The chemical problem here is to cover a sheet of mixed character: valine, isoleucine, methionine and tyrosine side chains lie among charged and polar ones, so a binder has to bury the greasy patches without stranding the polar groups. The target is a virion structural protein from an unclassified Caudoviricetes virus, possibly just one domain of it.

Target sequence: MATKINRGVMYSGTHGNDATAVGIHAGGCASGDIIEFGKLPPGVGIKRVVVGTDRANASAAAEVAIIKDDGSKVVLLTGADINNKMTSADLMLNDVGFDQPLLQVTVSGGAVSASSKLAVYVEYVTLGTK

Starting minibinder, 94 residues: GIKEMVEEIKRQSGNEVKLVSLDEFKKEIKKGNPGILVKYFYNPYEYELGIVMNNENGFLFSMGKEAKDDKDNLIKESDLDKYKDYDFIIIKDQ

Structure prediction before any mutation:
Amino acid sequence: MATKINRGVMYSGTHGNDATAVGIHAGGCASGDIIEFGKLPPGVGIKRVVVGTDRANASAAAEVAIIKDDGSKVVLLTGADINNKMTSADLMLNDVGFDQPLLQVTVSGGAVSASSKLAVYVEYVTLGTK
Amino acid sequence: GIKEMVEEIKRQSGNEVKLVSLDEFKKEIKKGNPGILVKYFYNPYEYELGIVMNNENGFLFSMGKEAKDDKDNLIKESDLDKYKDYDFIIIKDQ
Repeated sequence: MATKINRGVMYSGTHGNDATAVGIHAGGCASGDIIEFGKLPPGVGIKRVVVGTDRANASAAAEVAIIKDDGSKVVLLTGADINNKMTSADLMLNDVGFDQPLLQVTVSGGAVSASSKLAVYVEYVTLGTK
Repeated sequence: GIKEMVEEIKRQSGNEVKLVSLDEFKKEIKKGNPGILVKYFYNPYEYELGIVMNNENGFLFSMGKEAKDDKDNLIKESDLDKYKDYDFIIIKDQ
């Protein structure tokens, strides 16, 4: 059973072609929890994702995904080791016609301690913005 | 640019967000506030962006555009000195 933790926090870059989003979650979470960070602009291509925590969180792993408006899920990174480390993946530019994709991180394997910061970072390009 | 990025982060998050010197960046990271370093080039498709978090044994650092290498980089605080000409942004919890 997954608990959704709504943080809704996205740190977004400029309105140019290239942009970044950074989400920070404080307060920890249980294994199986979903941390919702917020929505990316519509029409984005995702170039790179990074996820991690700043503490020892034994066995903790993360999935980074976006949720489309129709509820379908696109997994960007799965099984990322976040036990006192960051894990990243480079992605091919994919124009998948997202309406307002919701960025989320799901923790598995182990809990993230309340003293930890969990960070997610996404590089993206806005394909319809000039 | 950098000022627009800082203002957007501040607006969306409600967190205190500051553009700081490298020395202040290091101090804030050690307090447990995550940070971003960035250098924009004239070509808007080419920039370097990194994220830094505190760790009990140093700093956790990940940087690179389009890099395939996933570097679980535990670095020394002083290793950031080679990025002295970057912009440094600290994100503080409320």

All structures and changes in binding below are predictions, not measurements. At the start, the binder's third strand lays L49, I51 and M53 across target residues including T20, Y121, M86 and A119, while L60 on its fourth strand rests against target N84 and K85. Each variant is built on the current lead and compared with it.

## Variant 1: positions 36 and 45

Swapping I to L at position 36 and Y to K at position 45 leaves predicted affinity about level, so neither is kept. Either residue at 36 only grazes target V22. The loop lysine trades the tyrosine's hydrogen bond and packing with target N17 for contact with H15 and G16.

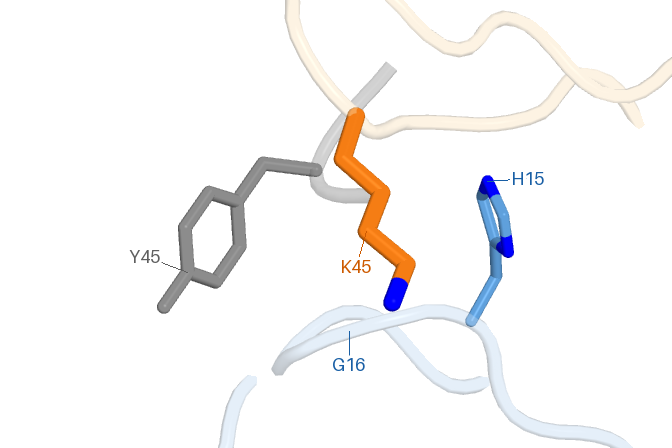
Y to K at position 45, with the old side chain gray, the new one orange and target H15 and G16 blue. Dashes in these pictures mark polar contacts in a single prediction; the discussion ignores those that don't recur across predictions.

## Variant 2: positions 4, 15 and 66

E to T at position 4, N to H at position 15 and E to P at position 66 are together predicted to be harmless, and the lead stands. None of the original residues holds a contact, and the new histidine merely brushes target G8 and I24.

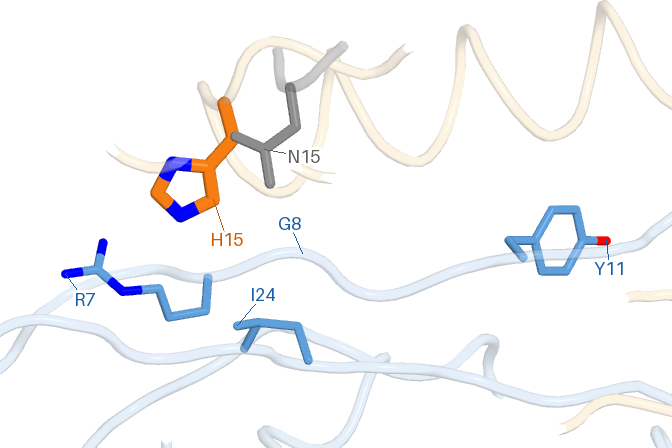
N to H at position 15, near target R7, G8, Y11 and I24.

## Variant 3: positions 15 and 73

With N to Y at both positions 15 and 73, predicted affinity is higher, and this becomes the current lead. Neither loop asparagine engages the target. Binder Y15 now lies against target A26 and hydrogen-bonds to its backbone, while Y73 covers target M86 and S88 and hydrogen-bonds to the latter. Tyrosine's reach, ring and hydroxyl plausibly suit this mixed surface, though the two contributions cannot be separated.

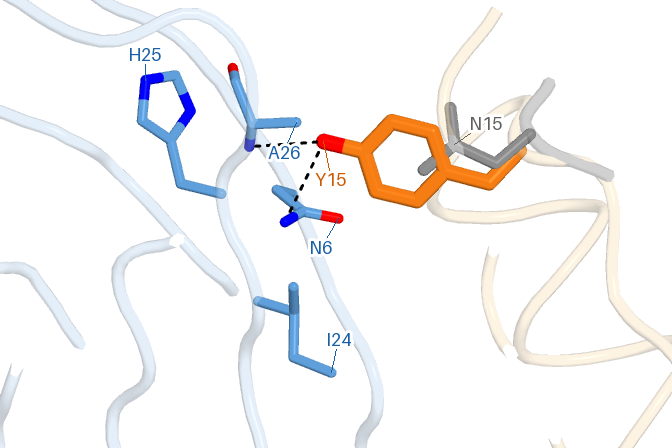
N to Y at position 15, near target I24, H25 and A26.

## Variant 4: positions 8, 46 and 69

E to K at position 8, E to Y at position 46 and D to A at position 69 bring no clear predicted change and are dropped. Binder K8 reaches target Y11, Y46 meets target T14, and position 69 stays unengaged. Added contact does not guarantee a predicted gain.

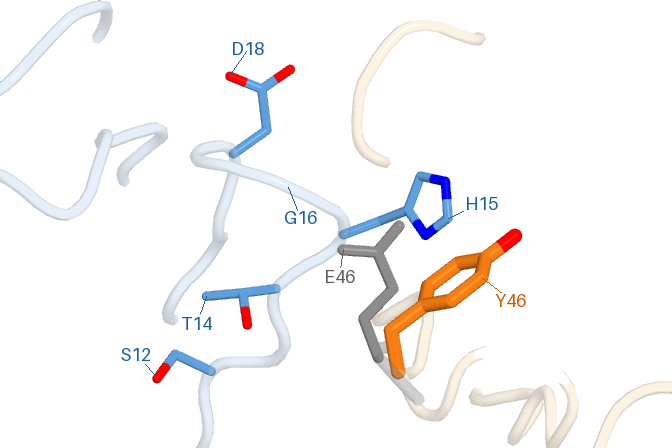
E to Y at position 46, near target T14, H15 and G16.

## Variant 5: position 69

D to S at position 69 is predicted to be neutral, leaving the lead in place. Neither side chain has a lasting target contact, although binder D93 slips off target A26.

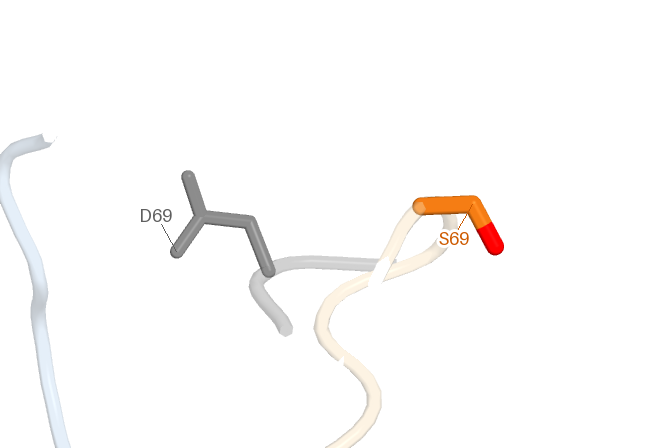
D to S at position 69, with no target residue close enough to draw.

## Variant 6: positions 45, 66 and 69

Y to D at position 45, E to M at position 66 and D to S at position 69 give a predicted gain, and all carry forward. None of the new residues holds a contact. Binder Y45's packing against target H15 passes to binder F41 and E46, and binder Y47 forms a backbone-to-backbone hydrogen bond with target T14. The loop may settle better without Y45, but only the swap at 69 has been tried alone.

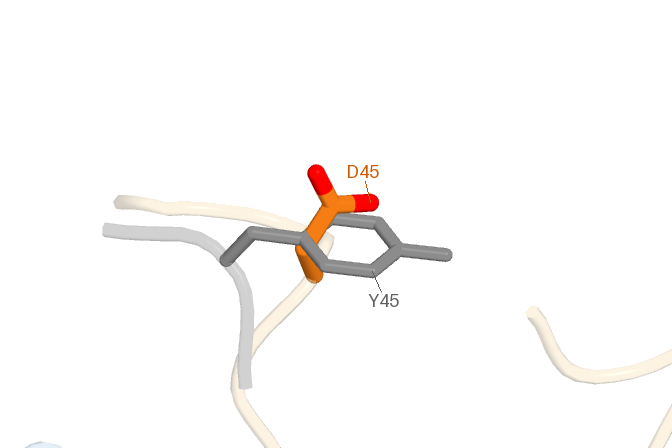
Y to D at position 45, with no target residue in drawing range.

## Variant 7: position 12

Q to N at position 12 causes a large predicted loss. The helix glutamine skims target R7, M10 and Y11, which the shorter asparagine no longer reaches. Binder I9 shifts from target Y11 to M10, and binder G32 and F41 lose target K117 and H15, respectively. Asparagine's poorer fit in helices may contribute.

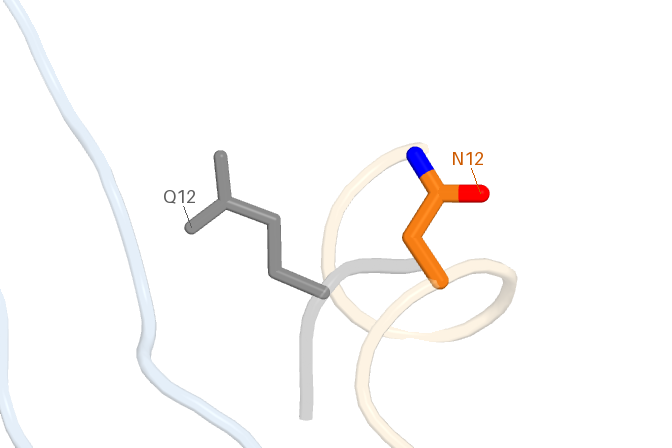
Q to N at position 12, with no target residue near enough to show.

## Variant 8: position 63

Predicted affinity is lower with M to Q at position 63. Light contact with target Y121 gives way to a backbone hydrogen bond with R48, but binder Y15 leaves target A26 for V9, and binder G32 loses its bond to target K117. The cost seems to arise away from the swap.

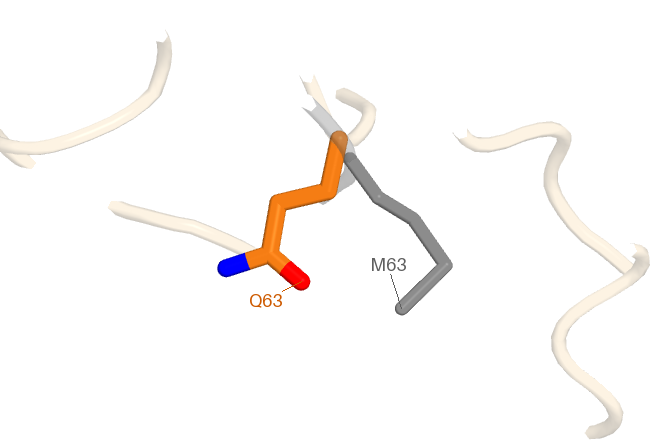
M to Q at position 63, with no target residue close enough to draw.

## Variant 9: positions 34, 51 and 54

P to E at position 34, I to V at position 51 and N to M at position 54 are predicted to be very harmful. In the lead, P34 and I51 both cover target I24, and N54 grazes target D54. The variant cannot be placed reliably, so its contacts are unknown. Adding charge and removing bulk around a hydrophobic patch is one possible cause.

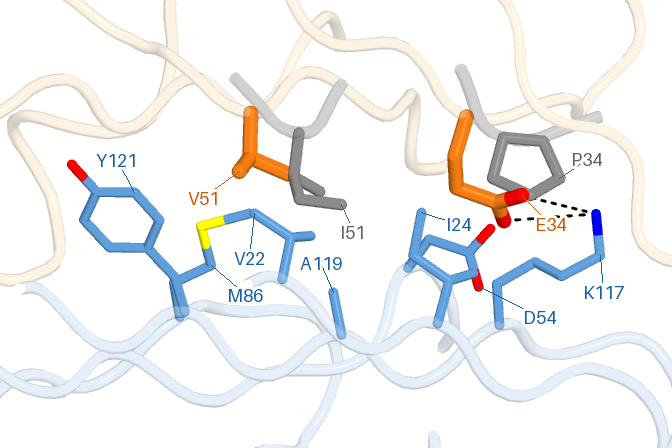
I to V at position 51 and P to E at position 34, with target V22, I24, K117 and A119.

## Variant 10: position 62

S to A at position 62 is predicted to be helpful and joins the lead. The serine sits loosely by target R48, V50, M86 and Y121, whereas alanine nestles against V50 and Y121. A methyl probably suits that nonpolar spot better than a hydroxyl, which is costly to strip of water. Binder G64 also gains a backbone hydrogen bond to target E123.

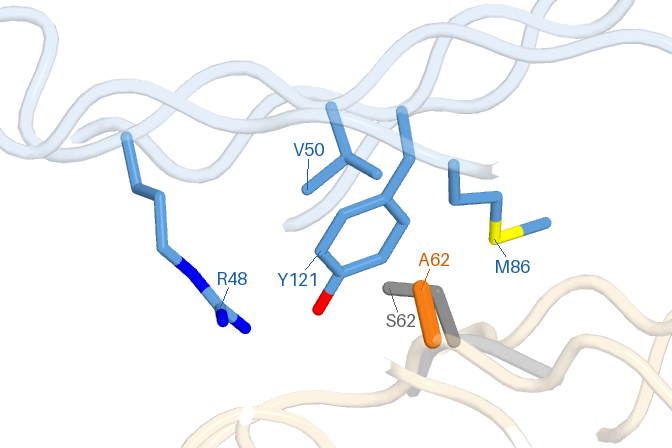
S to A at position 62, among target R48, V50, M86 and Y121.

## Variant 11: positions 40 and 48

Y to S at position 40 with E to A at position 48 makes little predicted difference and is not kept. Position 40 stays off the interface, and alanine retains only a trace of the glutamate's contact with target T20.

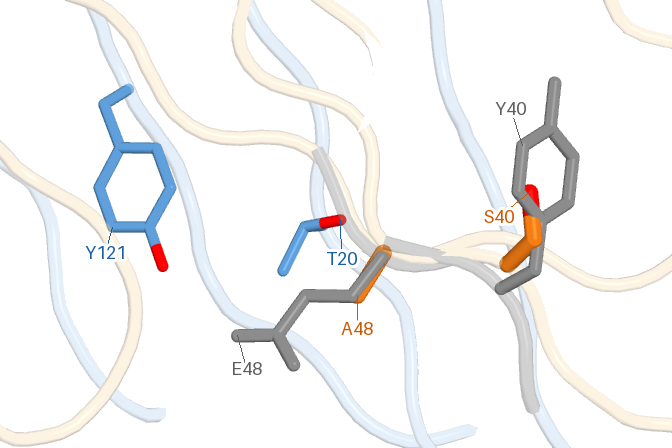
E to A at position 48 and Y to S at position 40, with target T20 and Y121.

## Variant 12: positions 32 and 34

G to D at position 32 and P to I at position 34 yield a predicted loss. The aspartate adds a salt bridge to target R55, and isoleucine keeps proline's contacts with target I24 and K117. However, binder Y15, I51 and N55 each lose an interaction, perhaps because glycine and proline give this loop a shape that seats the rest.

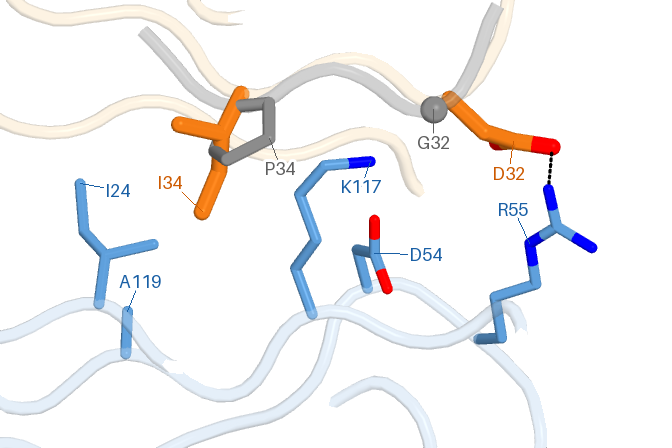
G to D at position 32 and P to I at position 34, near target I24, R55 and K117.

## Variant 13: position 46

Predicted affinity holds steady with E to A at position 46, and the lead is unchanged. Contact with target T14 replaces packing against H15 and a hydrogen bond to the G16 backbone, so the glutamate looks dispensable.

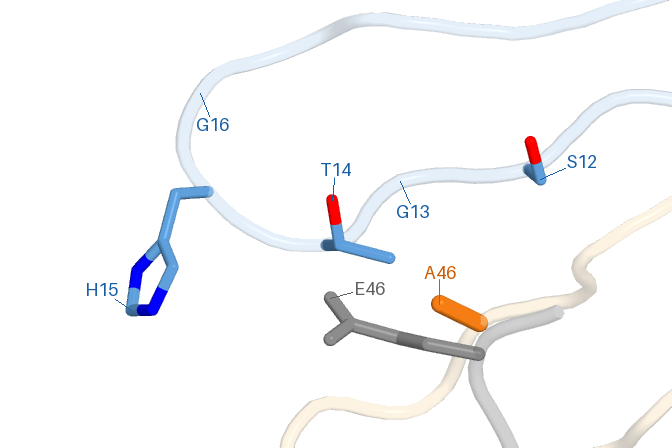
E to A at position 46, beside target S12 through G16.

## Variant 14: position 48

Alone, E to A at position 48 is predicted to be harmless but is not adopted. Contact with target T20 thins as in variant 11, suggesting that it contributes little.

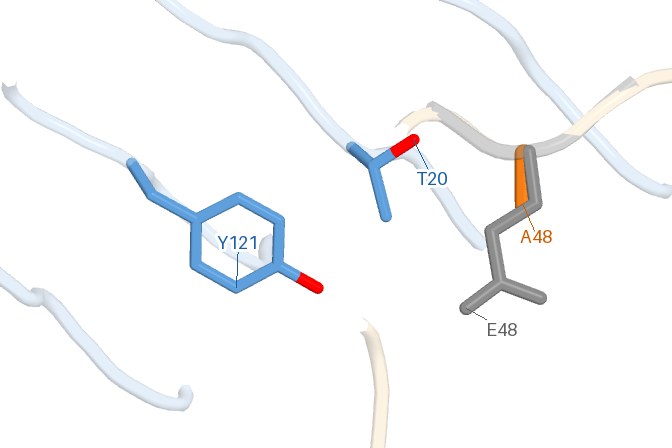
E to A at position 48, near target T20 and Y121.

## Variant 15: positions 36 and 60

After I to L at position 36 and L to A at position 60, predicted affinity is much lower. Binder L36 keeps target V22 but loses I24, and A60 keeps target M86 but loses K85. Since variant 1 tolerates the swap at 36, shrinking L60 is the likelier cause, though that comparison uses an earlier lead.

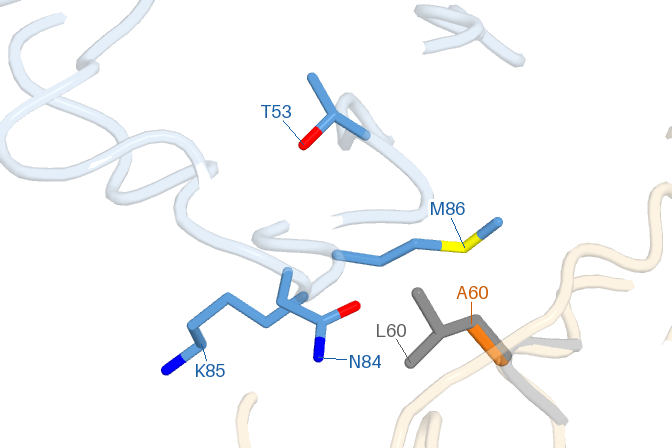
L to A at position 60, near target N84, K85 and M86.

## Variant 16: positions 47 and 54

Y to F at position 47 plus N to T at position 54 is predicted to be harmful. Phenylalanine keeps the backbone bond with target T14 and extends its contact from G13 to Y11 and S12. Threonine loses the asparagine's backbone hydrogen bond to target N84, which may matter more, although either swap could be responsible.

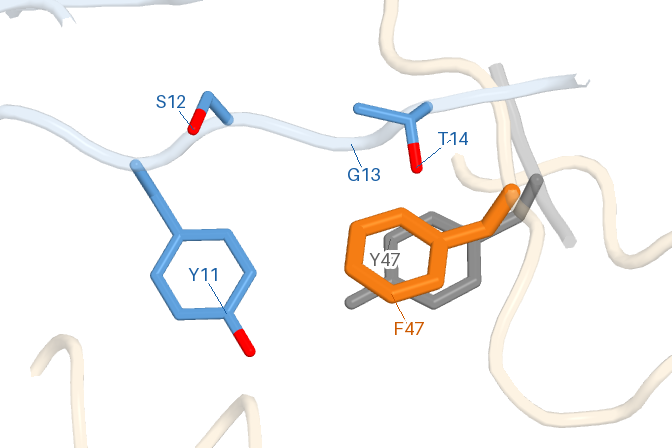
Y to F at position 47, beside target Y11 through T14.

## Variant 17: positions 32, 53 and 61

G to N at position 32, M to F at position 53 and F to M at position 61 produce a large predicted loss. Binder N32 adds a hydrogen bond to target R55, and position 61 loses a faint contact with target M86. Binder F53 leaves target G52 and T53 for I24, K117 and L118. A rigid ring may fit poorly where methionine can bend, but no swap is isolated.

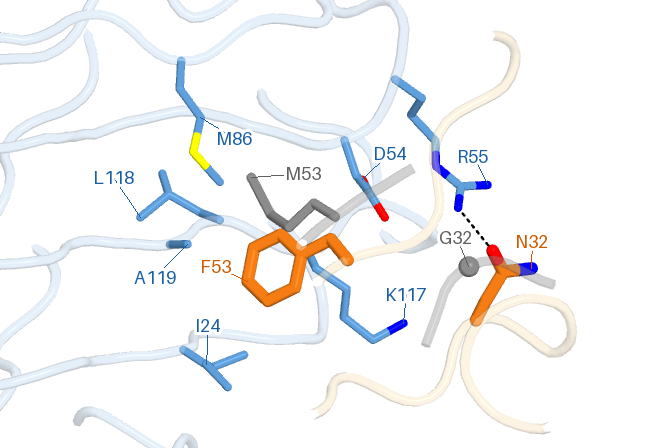
M to F at position 53 and G to N at position 32, near target I24, R55, M86 and K117.

## Variant 18: positions 40 and 56

Y to S at position 40 and E to K at position 56 raise predicted affinity, and both are kept. The contacts do not explain why: position 40 remains unengaged, and either residue at 56 just brushes target N84. Variant 11 includes the serine without benefit, which tentatively points to the charge reversal.

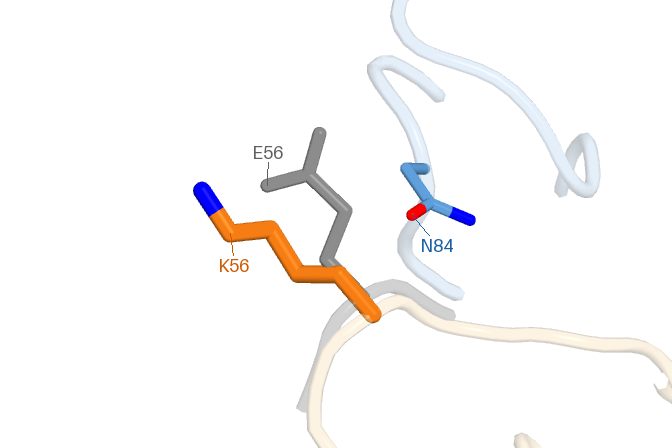
E to K at position 56, beside target N84.

## Variant 19: positions 61 and 63

With F to Y at position 61 and M to E at position 63, predicted affinity is lower. Position 61 still grazes target M86. Binder E63 replaces methionine's light contacts with a backbone hydrogen bond to target Y121, while binder G64 loses its bond to target R48. As in variant 8, a polar residue at 63 seems unwelcome.

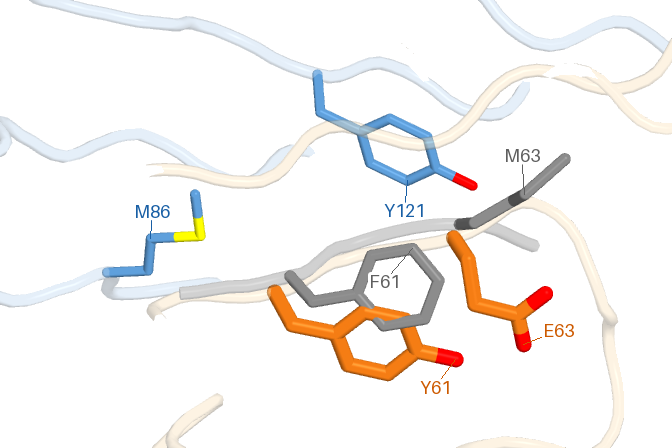
M to E at position 63 and F to Y at position 61, with target M86 and Y121.

## The resulting design

The best design is variant 18, with predicted affinity far higher than the start. It carries Y15, S40, D45, K56, A62, M66, S69 and Y73.

Final sequence: GIKEMVEEIKRQSGYEVKLVSLDEFKKEIKKGNPGILVKSFYNPDEYELGIVMNNKNGFLFAMGKMAKSDKDYLIKESDLDKYKDYDFIIIKDQ

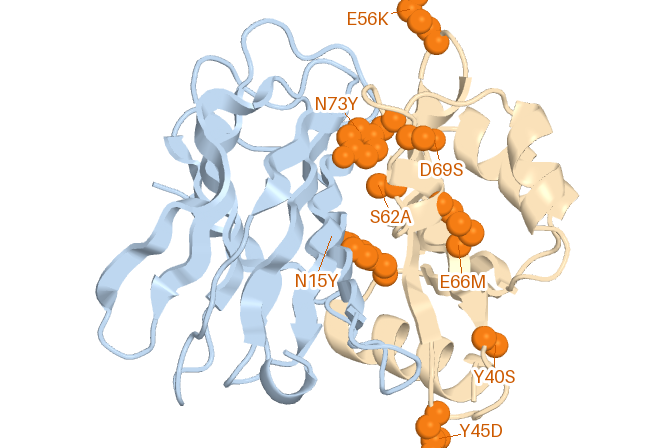
The final complex, with the target pale blue, the binder pale orange and side chains that differ from the start as orange spheres.

The predictions favor a hydrophobic center on the binder: P34, I36 and I51 around target I24, flexible M53 and full-sized L60 against target M86, and small, nonpolar A62 against target V50 and Y121. In the loops, they favor the tyrosine pair at 15 and 73, which both pack and hydrogen-bond at target A26 and S88, respectively. Backbone hydrogen bonds from binder G32, L49, N54 and G64 complete the fit, and lysine at 56 may help.

They argue against shortening binder Q12 or making M63 polar. Less certainly, because those swaps come in groups, they disfavor trimming I51 or L60, putting a ring at 53, or replacing G32 and P34. A new salt bridge or hydrogen bond is best judged alongside what the rest of the interface gives up.